Supplementary Note: Substitutions in a nanobody directed at a DUF192 domain-containing protein

The target was a DUF192 domain-containing protein from a Gammaproteobacteria bacterium, and the site studied on it poses a mixed chemical problem. Basic side chains (R56, R66, R82, K89) lie close to greasy and aromatic ones (F64, Y78, M86, W87, F92), with the polar Q59, H60 and N90 among them. A binder must therefore answer positive charge and cover hydrophobic surface within one small footprint.

Target sequence: MQLRLLTILLLLVACGPSSEAVERDPALAGYFSAPLKIEGEETSHDIVAYLAVTERQRQHGLMFVRQLPDDHGMLFIYDQPRHISMWMKNTFIPLDMLFIRADGVIDSIVTDTTPHSLDSIRAANPVVAVLELNAGSVERLGIKTGDRIIYRAFTAGD

The binder was a nanobody, a single antibody domain that makes contact mainly through three loops, CDR1 to CDR3. Residues are numbered sequentially along each chain, not by an antibody scheme.

Starting binder sequence: QVQLVESGGGLVQAGGSLRLSCAASGFIENVLYEGWYRQAPGKEREFVAAIDSEDGSTYYADSVKGRFTISRDNAKNTVYLQMNSLKPEDTAVYYCAVDLLQDPDDFGYYDYWGQGTQVTVSS

A model of the two together, with the target as the first chain:
Amino acid sequence: MQLRLLTILLLLVACGPSSEAVERDPALAGYFSAPLKIEGEETSHDIVAYLAVTERQRQHGLMFVRQLPDDHGMLFIYDQPRHISMWMKNTFIPLDMLFIRADGVIDSIVTDTTPHSLDSIRAANPVVAVLELNAGSVERLGIKTGDRIIYRAFTAGD
Amino acid sequence: QVQLVESGGGLVQAGGSLRLSCAASGFIENVLYEGWYRQAPGKEREFVAAIDSEDGSTYYADSVKGRFTISRDNAKNTVYLQMNSLKPEDTAVYYCAVDLLQDPDDFGYYDYWGQGTQVTVSS
């Protein structure tokens, strides 16, 4: 009986790679992360994204984070399309924001946000997700509206 | 109507310590963070420290990390800021604040703020 419980527990631990001894900002300690790809016409970029799926996780976001690796970001996921608003409250680092439709297509982009700003940054159209990256990532990676985010939350039913 | 009341400010010599308190007059629902901000004359209000209401994680501005400690006493419904190794540049009005969970489509900035308490650090 204990052997079966230990086996199940080991499998669950093995499925949580974000708990490894990886140097991450303490503000991100409670987040799961997952790989995703950003695909353009001729480019593909791998990003490790922290997943903000609950309201508390989304409102915490990247607050208090002092540094984020250039191949890392945060993916904010909503259960249905809406006019998502973002802000930079308690956010120390400048960001690029990608507003993402249900099919994974980048609908609009806001670059080089102002740390600590309480100004609302609103999606141009209803979207289901936002990917936040370090400011300058859009230019560096050549990301454009119409590019696609490849991640399991964006269904093949597009 | 909930009010936040700061206390513990005052005049202190450089290198000294102060402990600020923030008491809430009632229960506040849907709290995300409780924290401290400060405003020096002629400057914008700046973040000092915050504590997560669920798991107790703490966050600090670089300028105060290692010198200031935020804590919470749930029984007294009070948040504290222990300020050690004070410097003249810590001179400011200190405000406590409560950040609430809000609808992401409507950033109604309905946070609770205290009236502020003066901290003056003499050189």
């Amino acid at each position: 009986m204990q052997l079966r419980l230990l086996t199940i527990l080991l499998l669950l631990v093995a499925c949580g790679p974000s708990s490894e001894a990886v140097e991450r900002d303490p503000a991100l300690a409670g987040y799961f992360s997952a790989p995703l790809k950003i695909e353009g016409e001729e480019t593909s970029h791998d990003i490790v994204a922290y997943l903000a799926v609950t309201e508390r996780q989304r409102q915490h976001g990247l607050m208090f984070v002092r540094q984020l690796p250039d191949d890392h970001g945060m993916l904010f996921i909503y259960d249905q399309p809406r006019h998502i608003s973002m802000w930079m409250k308690n956010t120390f680092i400048p960001l690029d924001m990608l507003f993402i439709r249900a099919d994974g297509v980048i609908d609009s982009i806001v670059t080089d946000t102002t740390p600590h700003s309480l100004d609302s940054i609103r999606a141009a159209n209803p979207v289901v997700a936002v990917l936040e990256l370090n400011a300058g990532s859009v230019e560096r990676l050549g990301i454009k509206t119409g590019d696609r985010i490849i991640y399991r939350a964006f269904t093949a039913g597009d | 109507q909930v009010q936040l009341v700061e206390s513990g400010g005052g005049l202190v010599q450089a290198g000294g310590s102060l402990r600020l308190s923030c008491a809430a007059s009632g229960f506040i629902e849907n709290v995300l963070y409780e924290g401290w901000y400060r405003q020096a004359p002629g400057k914008e209000r700046e973040f000092v420290a915050a504590i997560d209401s669920e798991d107790g994680s703490t966050y600090y501005a670089d300028s105060v990390k290692g010198r200031f400690t935020i804590s919470r006493d749930n029984a007294k419904n009070t948040v504290y800021l222990q300020m050690n190794s004070l410097k003249p540049e810590d001179t400011a009005v200190y405000y406590c604040a409560v950040d609430l969970l809000q609808d992401p489509d409507d950033f109604g900035y309905y946070d609770y703020w205290g009236q502020g308490t003066q901290v003056t650090v003499s050189s």

In the starting model, the binder's D52 and E54 (CDR2) formed salt bridges with R56, D62 (framework) with R66, and D99 and D111 (CDR3) with K89. Y59 (CDR2) packed against A27 and F64, while F107 (CDR3) lay against S85, M86 and W87. Structures and effects on binding alike are computed, not measured: each call rests on how a structure prediction model scored the interface. Every mutant was compared with the baseline, meaning the best design up to that point.

1. Mutant 1 carried V31P+G108E. V31, in CDR1, gave a backbone hydrogen bond to R56 of the target; G108, in CDR3, had no steady target contact. Scored V31P+G108E. Predicted verdict: loss. The baseline was retained. The model did not place this mutant with confidence, so its new contacts cannot be described. Proline's rigid ring may have disturbed the CDR1 backbone, but the two substitutions were not separated.

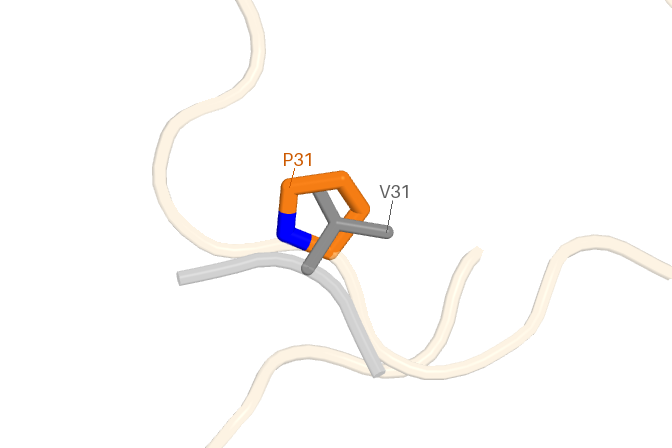
Close-up of V31P, with the old side chain in gray and the new one in orange; target residues are colored blue in these views, but none lay close enough to be drawn. Only one of the repeated predictions is pictured each time, with dashes for its possible hydrogen bonds; a bond that most other predictions lack is treated as absent in the text.

2. Mutant 2 carried Y59G+Y109K. Y59, in CDR2, packed against A27 and F64; Y109, in CDR3, packed against W87 and its side chain hydrogen-bonded to the backbone of L118. Annotation // Y59G+Y109K // probably a much worse binder. The baseline stood. No reliable placement was obtained. Both substitutions removed an aromatic ring from a greasy contact, which may account for the predicted loss, though their shares are unknown.

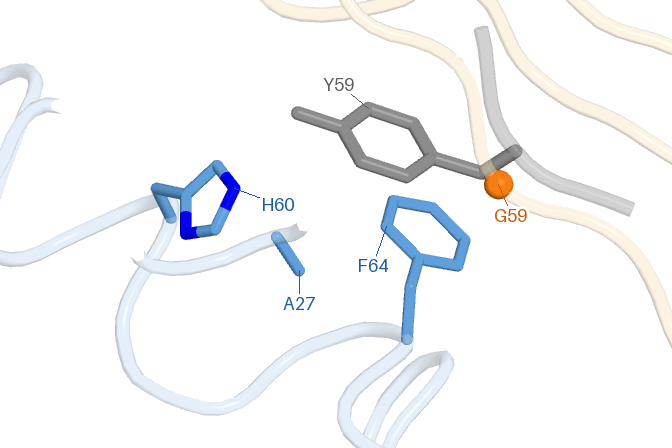
Close-up of Y59G, with target residues A27, H60 and F64.

3. Mutant 3 carried Y33D+Y109P. Y33, in CDR1, hydrogen-bonded to H60 and packed against H60, M63 and F64; Y109 made the W87 and L118 contacts described above. Y33D+Y109P in the binder: predicted to strengthen binding to the target. This mutant became the baseline. D33 kept the hydrogen bond and the packing on H60 but gave up M63 and F64, while P109 had no steady contact. L32 and Y59 now also packed against H60, whereas D105 lost its salt bridge with R82 and F107 lost S85 and W87. An acidic side chain plausibly suits H60, but the pair was tested only together.

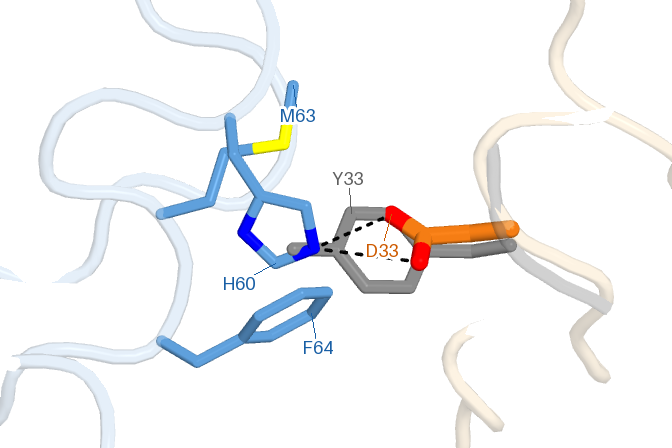
Close-up of Y33D, with target residues H60, M63 and F64.

4. Mutant 4 carried A50G+D99S. A50, in CDR2, packed against F64, and D99, in CDR3, formed a salt bridge with K89. Against the target, A50G+D99S was expected to make for a much worse binder. The baseline was unchanged. The mutant had no trustworthy modelled pose. Serine has no charge with which to answer K89, and glycine has no side chain to set against F64; either loss could have contributed.

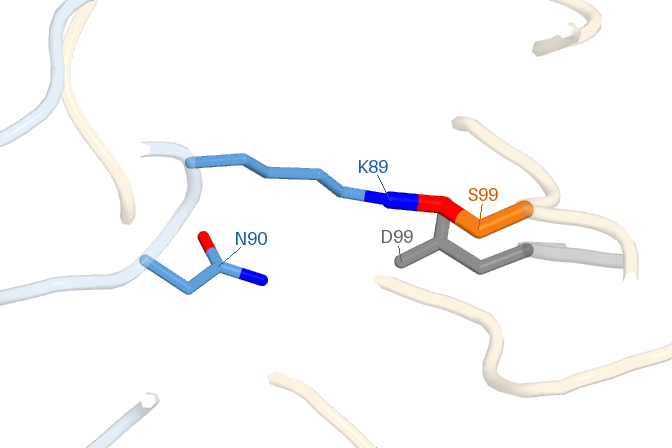
Close-up of D99S, with target residues K89 and N90.

5. Mutant 5 carried L100I alone. L100, in CDR3, was only marginally in contact with Q59. The L100I variant was predicted to bind less strongly. It was not carried forward. I100 had the same marginal contact with Q59. Elsewhere D105 regained its salt bridge with R82 and F107 packed against S85 and S120, while D33 no longer packed against H60. On balance these contacts do not explain the predicted loss.

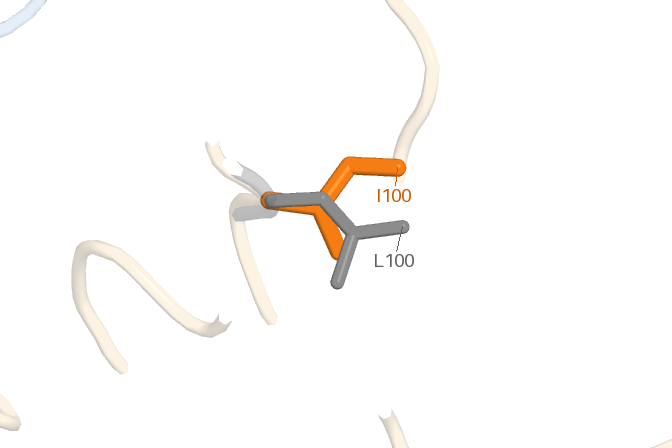
Close-up of L100I; no target residue lay close enough to be drawn.

6. Mutant 6 carried L32P alone. L32, in CDR1, gave a backbone hydrogen bond to R56 and packed against R56, Q59 and H60. Scored L32P. Predicted verdict: large loss. The baseline was kept. The model offered no dependable pose for the mutant. Proline is smaller than leucine and stiffens the chain, so it was probably a poor replacement where both backbone and side chain were in use.

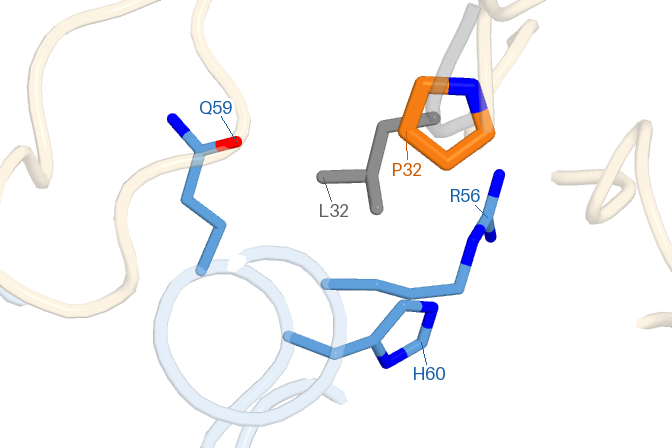
Close-up of L32P, the variant laid onto the earlier design's pose, with target residues R56, Q59 and H60.

7. Mutant 7 carried L32I+L101F. L32 made the contacts just described; L101, in CDR3, packed against E55, R56 and Q59. Annotation // L32I+L101F // probably a much worse binder. The baseline again stood. I32 kept its backbone hydrogen bond to R56 but packed only on Q59, and F101 likewise packed only on Q59. V31 lost its backbone hydrogen bond to R56, and P104 lost E55. D33 gained packing on F64, and D99 gained packing on K89 and a hydrogen bond to N90. The altered side-chain shapes seem to have covered the R56 region less well, with no way to divide the effect.

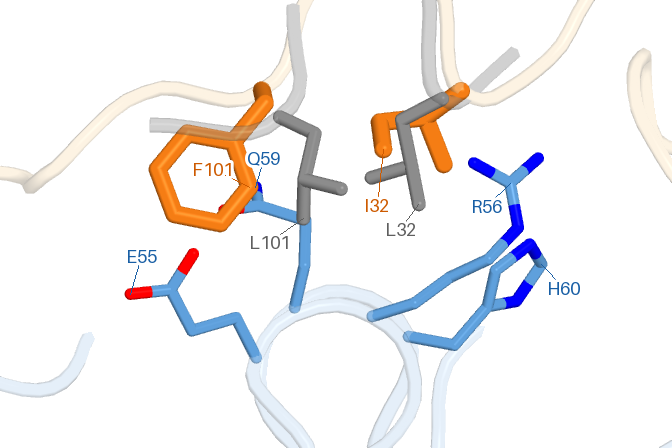
Close-up of L32I and L101F, with target residues E55, R56, Q59 and H60.

8. Mutant 8 carried D33A+Q102N. D33 hydrogen-bonded to and packed against H60; Q102, in CDR3, gave a backbone hydrogen bond to Q59. D33A+Q102N in the binder: predicted to weaken binding to the target greatly. The baseline did not change. Its pose was too uncertain to read contacts from. Alanine cannot replace aspartate's charge or its hydrogen bond to H60, a possible cause, although Q102N was present too.

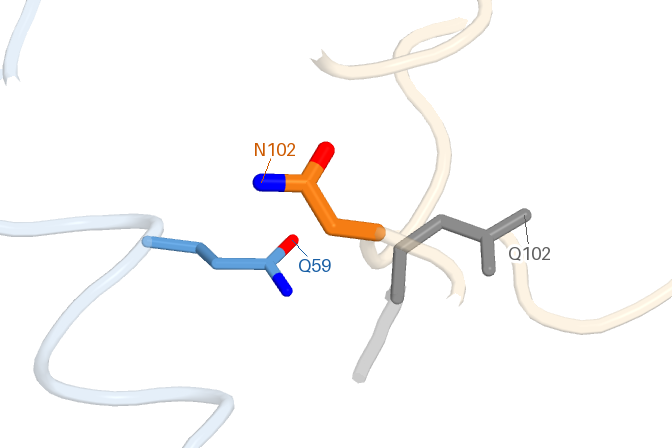
Close-up of Q102N, with target residue Q59.

9. Mutant 9 carried L101I+G108P. L101 packed against E55, R56 and Q59, and G108 still had no steady target contact. Against the target, L101I+G108P was expected to make for a far better binder. It became the new baseline. I101 kept E55 and R56 but gave up Q59, while P108 packed against W87. L100 gained a backbone hydrogen bond to Q59, and P104 packed against Y78 and R82; D33 lost its packing on H60. Proline's added nonpolar surface probably suited W87, but the gain belongs to the pair.

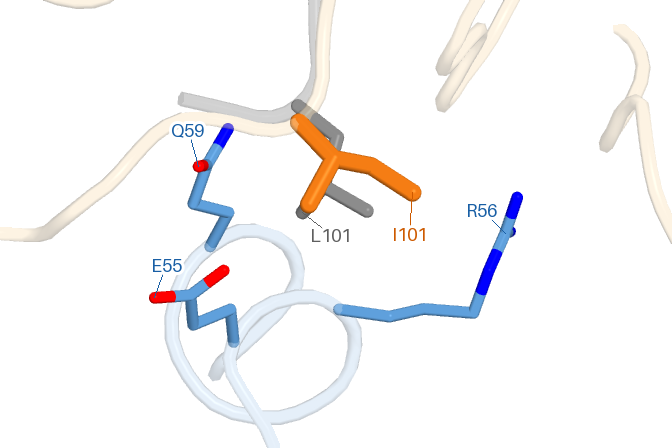
Close-up of L101I, with target residues E55, R56 and Q59.

10. Mutant 10 carried Y59R+P108D. Y59 packed against A27 and F64, and P108 against W87. The Y59R+P108D variant was predicted to bind far less strongly. The baseline was retained. R59 packed against H60 and F64 but lost A27, and D108 had no steady contact. D33 regained packing on H60 and I101 on Q59, while L32 lost R56 and F47 lost N90; K65 also moved out of its like-charge closeness to R66. Both substitutions put charge where uncharged side chains had covered greasy surface, a likely cause that cannot be divided between them.

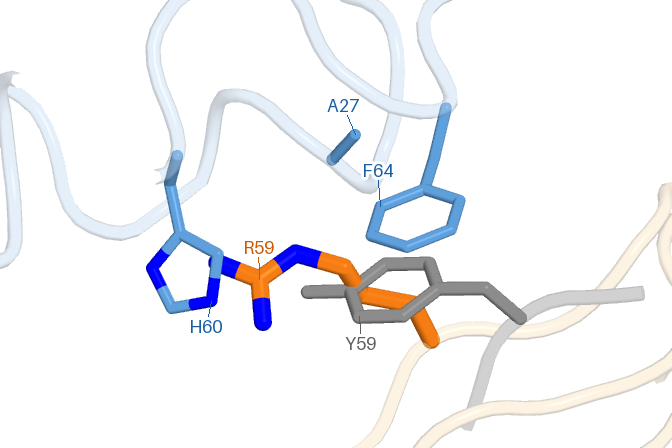
Close-up of Y59R, with target residues A27, H60 and F64.

11. Mutant 11 carried L100V+P108G. L100 gave a backbone hydrogen bond to Q59, and P108 packed against W87. Scored L100V+P108G. Predicted verdict: large loss. The baseline stayed in place. V100 was left with a marginal contact to Q59, and G108 had no steady one. F107 lost M86 and P109 lost Q59. Glycine has no side chain to cover W87, which may be part of the reason.

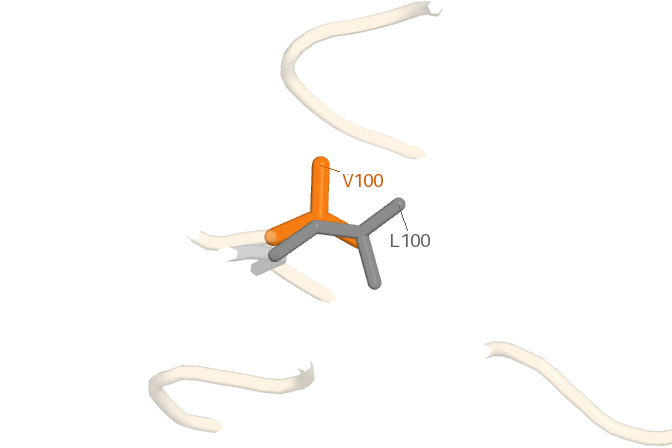
Close-up of L100V; no target residue lay close enough to be drawn.

12. Mutant 12 carried D103T+F107Y. D103, in CDR3, lightly touched E55 and R82; F107 packed against S85, M86, W87 and S120. Annotation // D103T+F107Y // probably a much worse binder. The baseline held. T103 had only a slight contact with W87, and Y107 had no steady contact at all. D33 and D52 gained packing on H60 and I101 on Q59, while L32 lost R56 and F47 lost N90; K65 was no longer close to R66. Tyrosine's added polar hydroxyl may have suited this greasy contact poorly, but D103T was not tested apart.

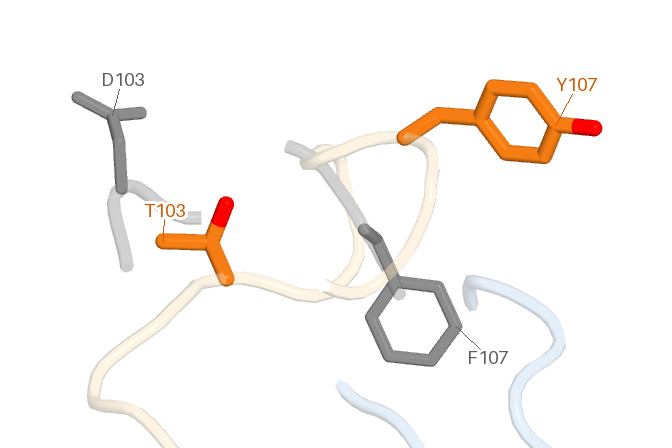
Close-up of F107Y and D103T, the old binder laid onto the new pose; no target residue lay close enough to be drawn.

13. Mutant 13 carried Q102N alone. Q102 gave a backbone hydrogen bond to Q59. Q102N in the binder: predicted to strengthen binding to the target. It was carried forward as the baseline. N102 made the same backbone hydrogen bond, and no other contact changed, so the contacts do not explain the predicted gain. Asparagine is the shorter side chain, which may simply have fitted better.

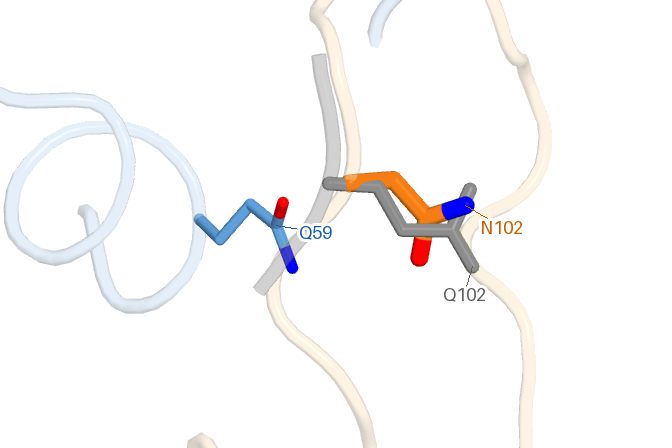
Close-up of Q102N, with target residue Q59.

14. Mutant 14 carried Y59N+N102Y. Y59 packed against A27 and F64; N102 gave its backbone hydrogen bond to Q59. Against the target, Y59N+N102Y was expected to make for a much worse binder. The baseline was kept. N59 held F64 but lost A27. Y102 kept the backbone hydrogen bond and added packing on Q59, and D33 gained a hydrogen bond to H60, yet P108 lost W87 and P109 lost Q59. Asparagine's smaller, polar side chain probably covered the greasy patch less well, though N102Y may have contributed.

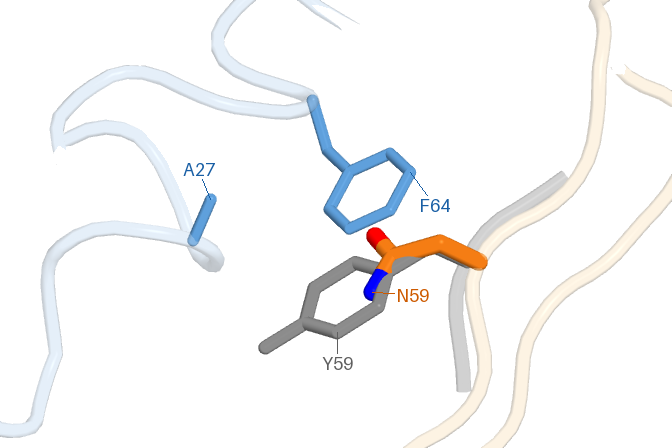
Close-up of Y59N, with target residues A27 and F64.

15. Mutant 15 carried F107L alone. F107 packed against S85, M86, W87 and S120. The F107L variant was predicted to bind far less strongly. It was not adopted. L107 kept only S85. L100 lost its backbone hydrogen bond to Q59 and P109 its packing there, while D33 gained a hydrogen bond to H60. Leucine is greasy but smaller than phenylalanine and has no aromatic ring, which probably left M86 and W87 poorly covered.

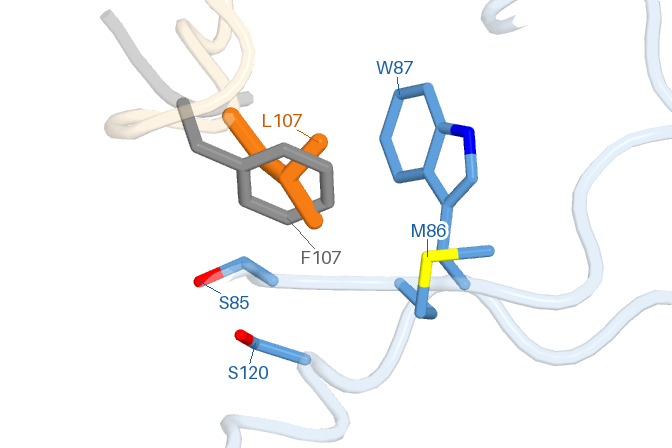
Close-up of F107L, with target residues S85, M86, W87 and S120.

16. Mutant 16 carried F107Q alone, at the phenylalanine that made the same four contacts. Scored F107Q. Predicted verdict: large loss. The baseline was unchanged. Q107 had no steady target contact; P104 lost E55 and P109 lost Q59, although D33 gained a hydrogen bond to H60. A polar amide was probably a poor substitute for an aromatic ring beside M86 and W87.

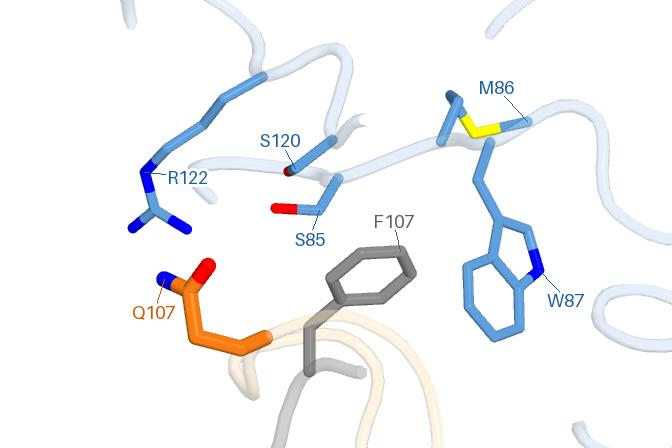
Close-up of F107Q, with target residues S85, M86, W87, S120 and R122.

The best design overall was mutant 13, which joined Y33D, L101I, Q102N, G108P and Y109P. It was predicted to bind far better than the starting design, with a confidently modelled interface.

Final binder sequence: QVQLVESGGGLVQAGGSLRLSCAASGFIENVLDEGWYRQAPGKEREFVAAIDSEDGSTYYADSVKGRFTISRDNAKNTVYLQMNSLKPEDTAVYYCAVDLINDPDDFPPYDYWGQGTQVTVSS

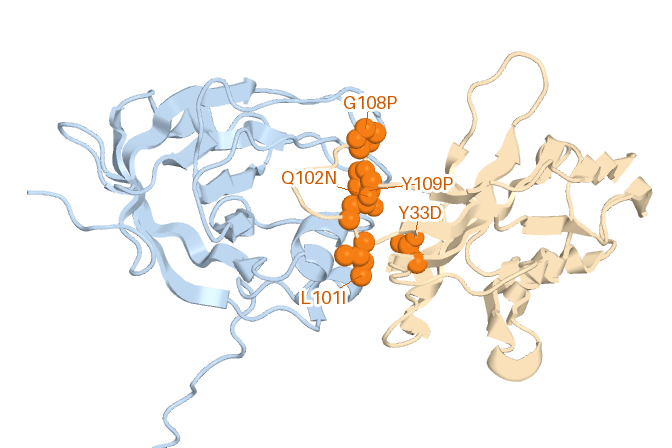
The whole final complex, with the target in pale blue, the binder in pale orange, and the side chains that differ from the start as orange spheres.

For this target, the predictions favor a binder that combines a greasy CDR3 surface with well-placed acidic groups. The clearest position is 107: phenylalanine covered S85, M86, W87 and S120, and both leucine and glutamine, each tested alone, were predicted to be much worse; tyrosine fared as badly, but alongside D103T. Position 59 appears to want tyrosine against A27 and F64, since glycine, arginine and asparagine all accompanied large predicted losses, though always with a second substitution.

At position 32, leucine was favored over proline, and isoleucine did poorly in a pair. Leucine was also preferred to isoleucine at position 100, while valine there failed only in company. Asparagine at 102 was the one favorable substitution isolated on its own. Proline at 108, beside W87, and isoleucine at 101 arrived together in a large predicted gain; glycine or aspartate at 108 later coincided with losses. Aspartate at 33 and proline at 109 also entered as a pair, so neither can be credited alone.

Acidic side chains at 52, 54, 62, 99, 105 and 111 answered the target's R56, R66, K89 and R82 in the final model, and keeping them is a sensible default, although only D99 was substituted, and then together with A50G. What the predictions advise against is polar or shrunken side chains at 107 and, less certainly, at 59, and proline at 32.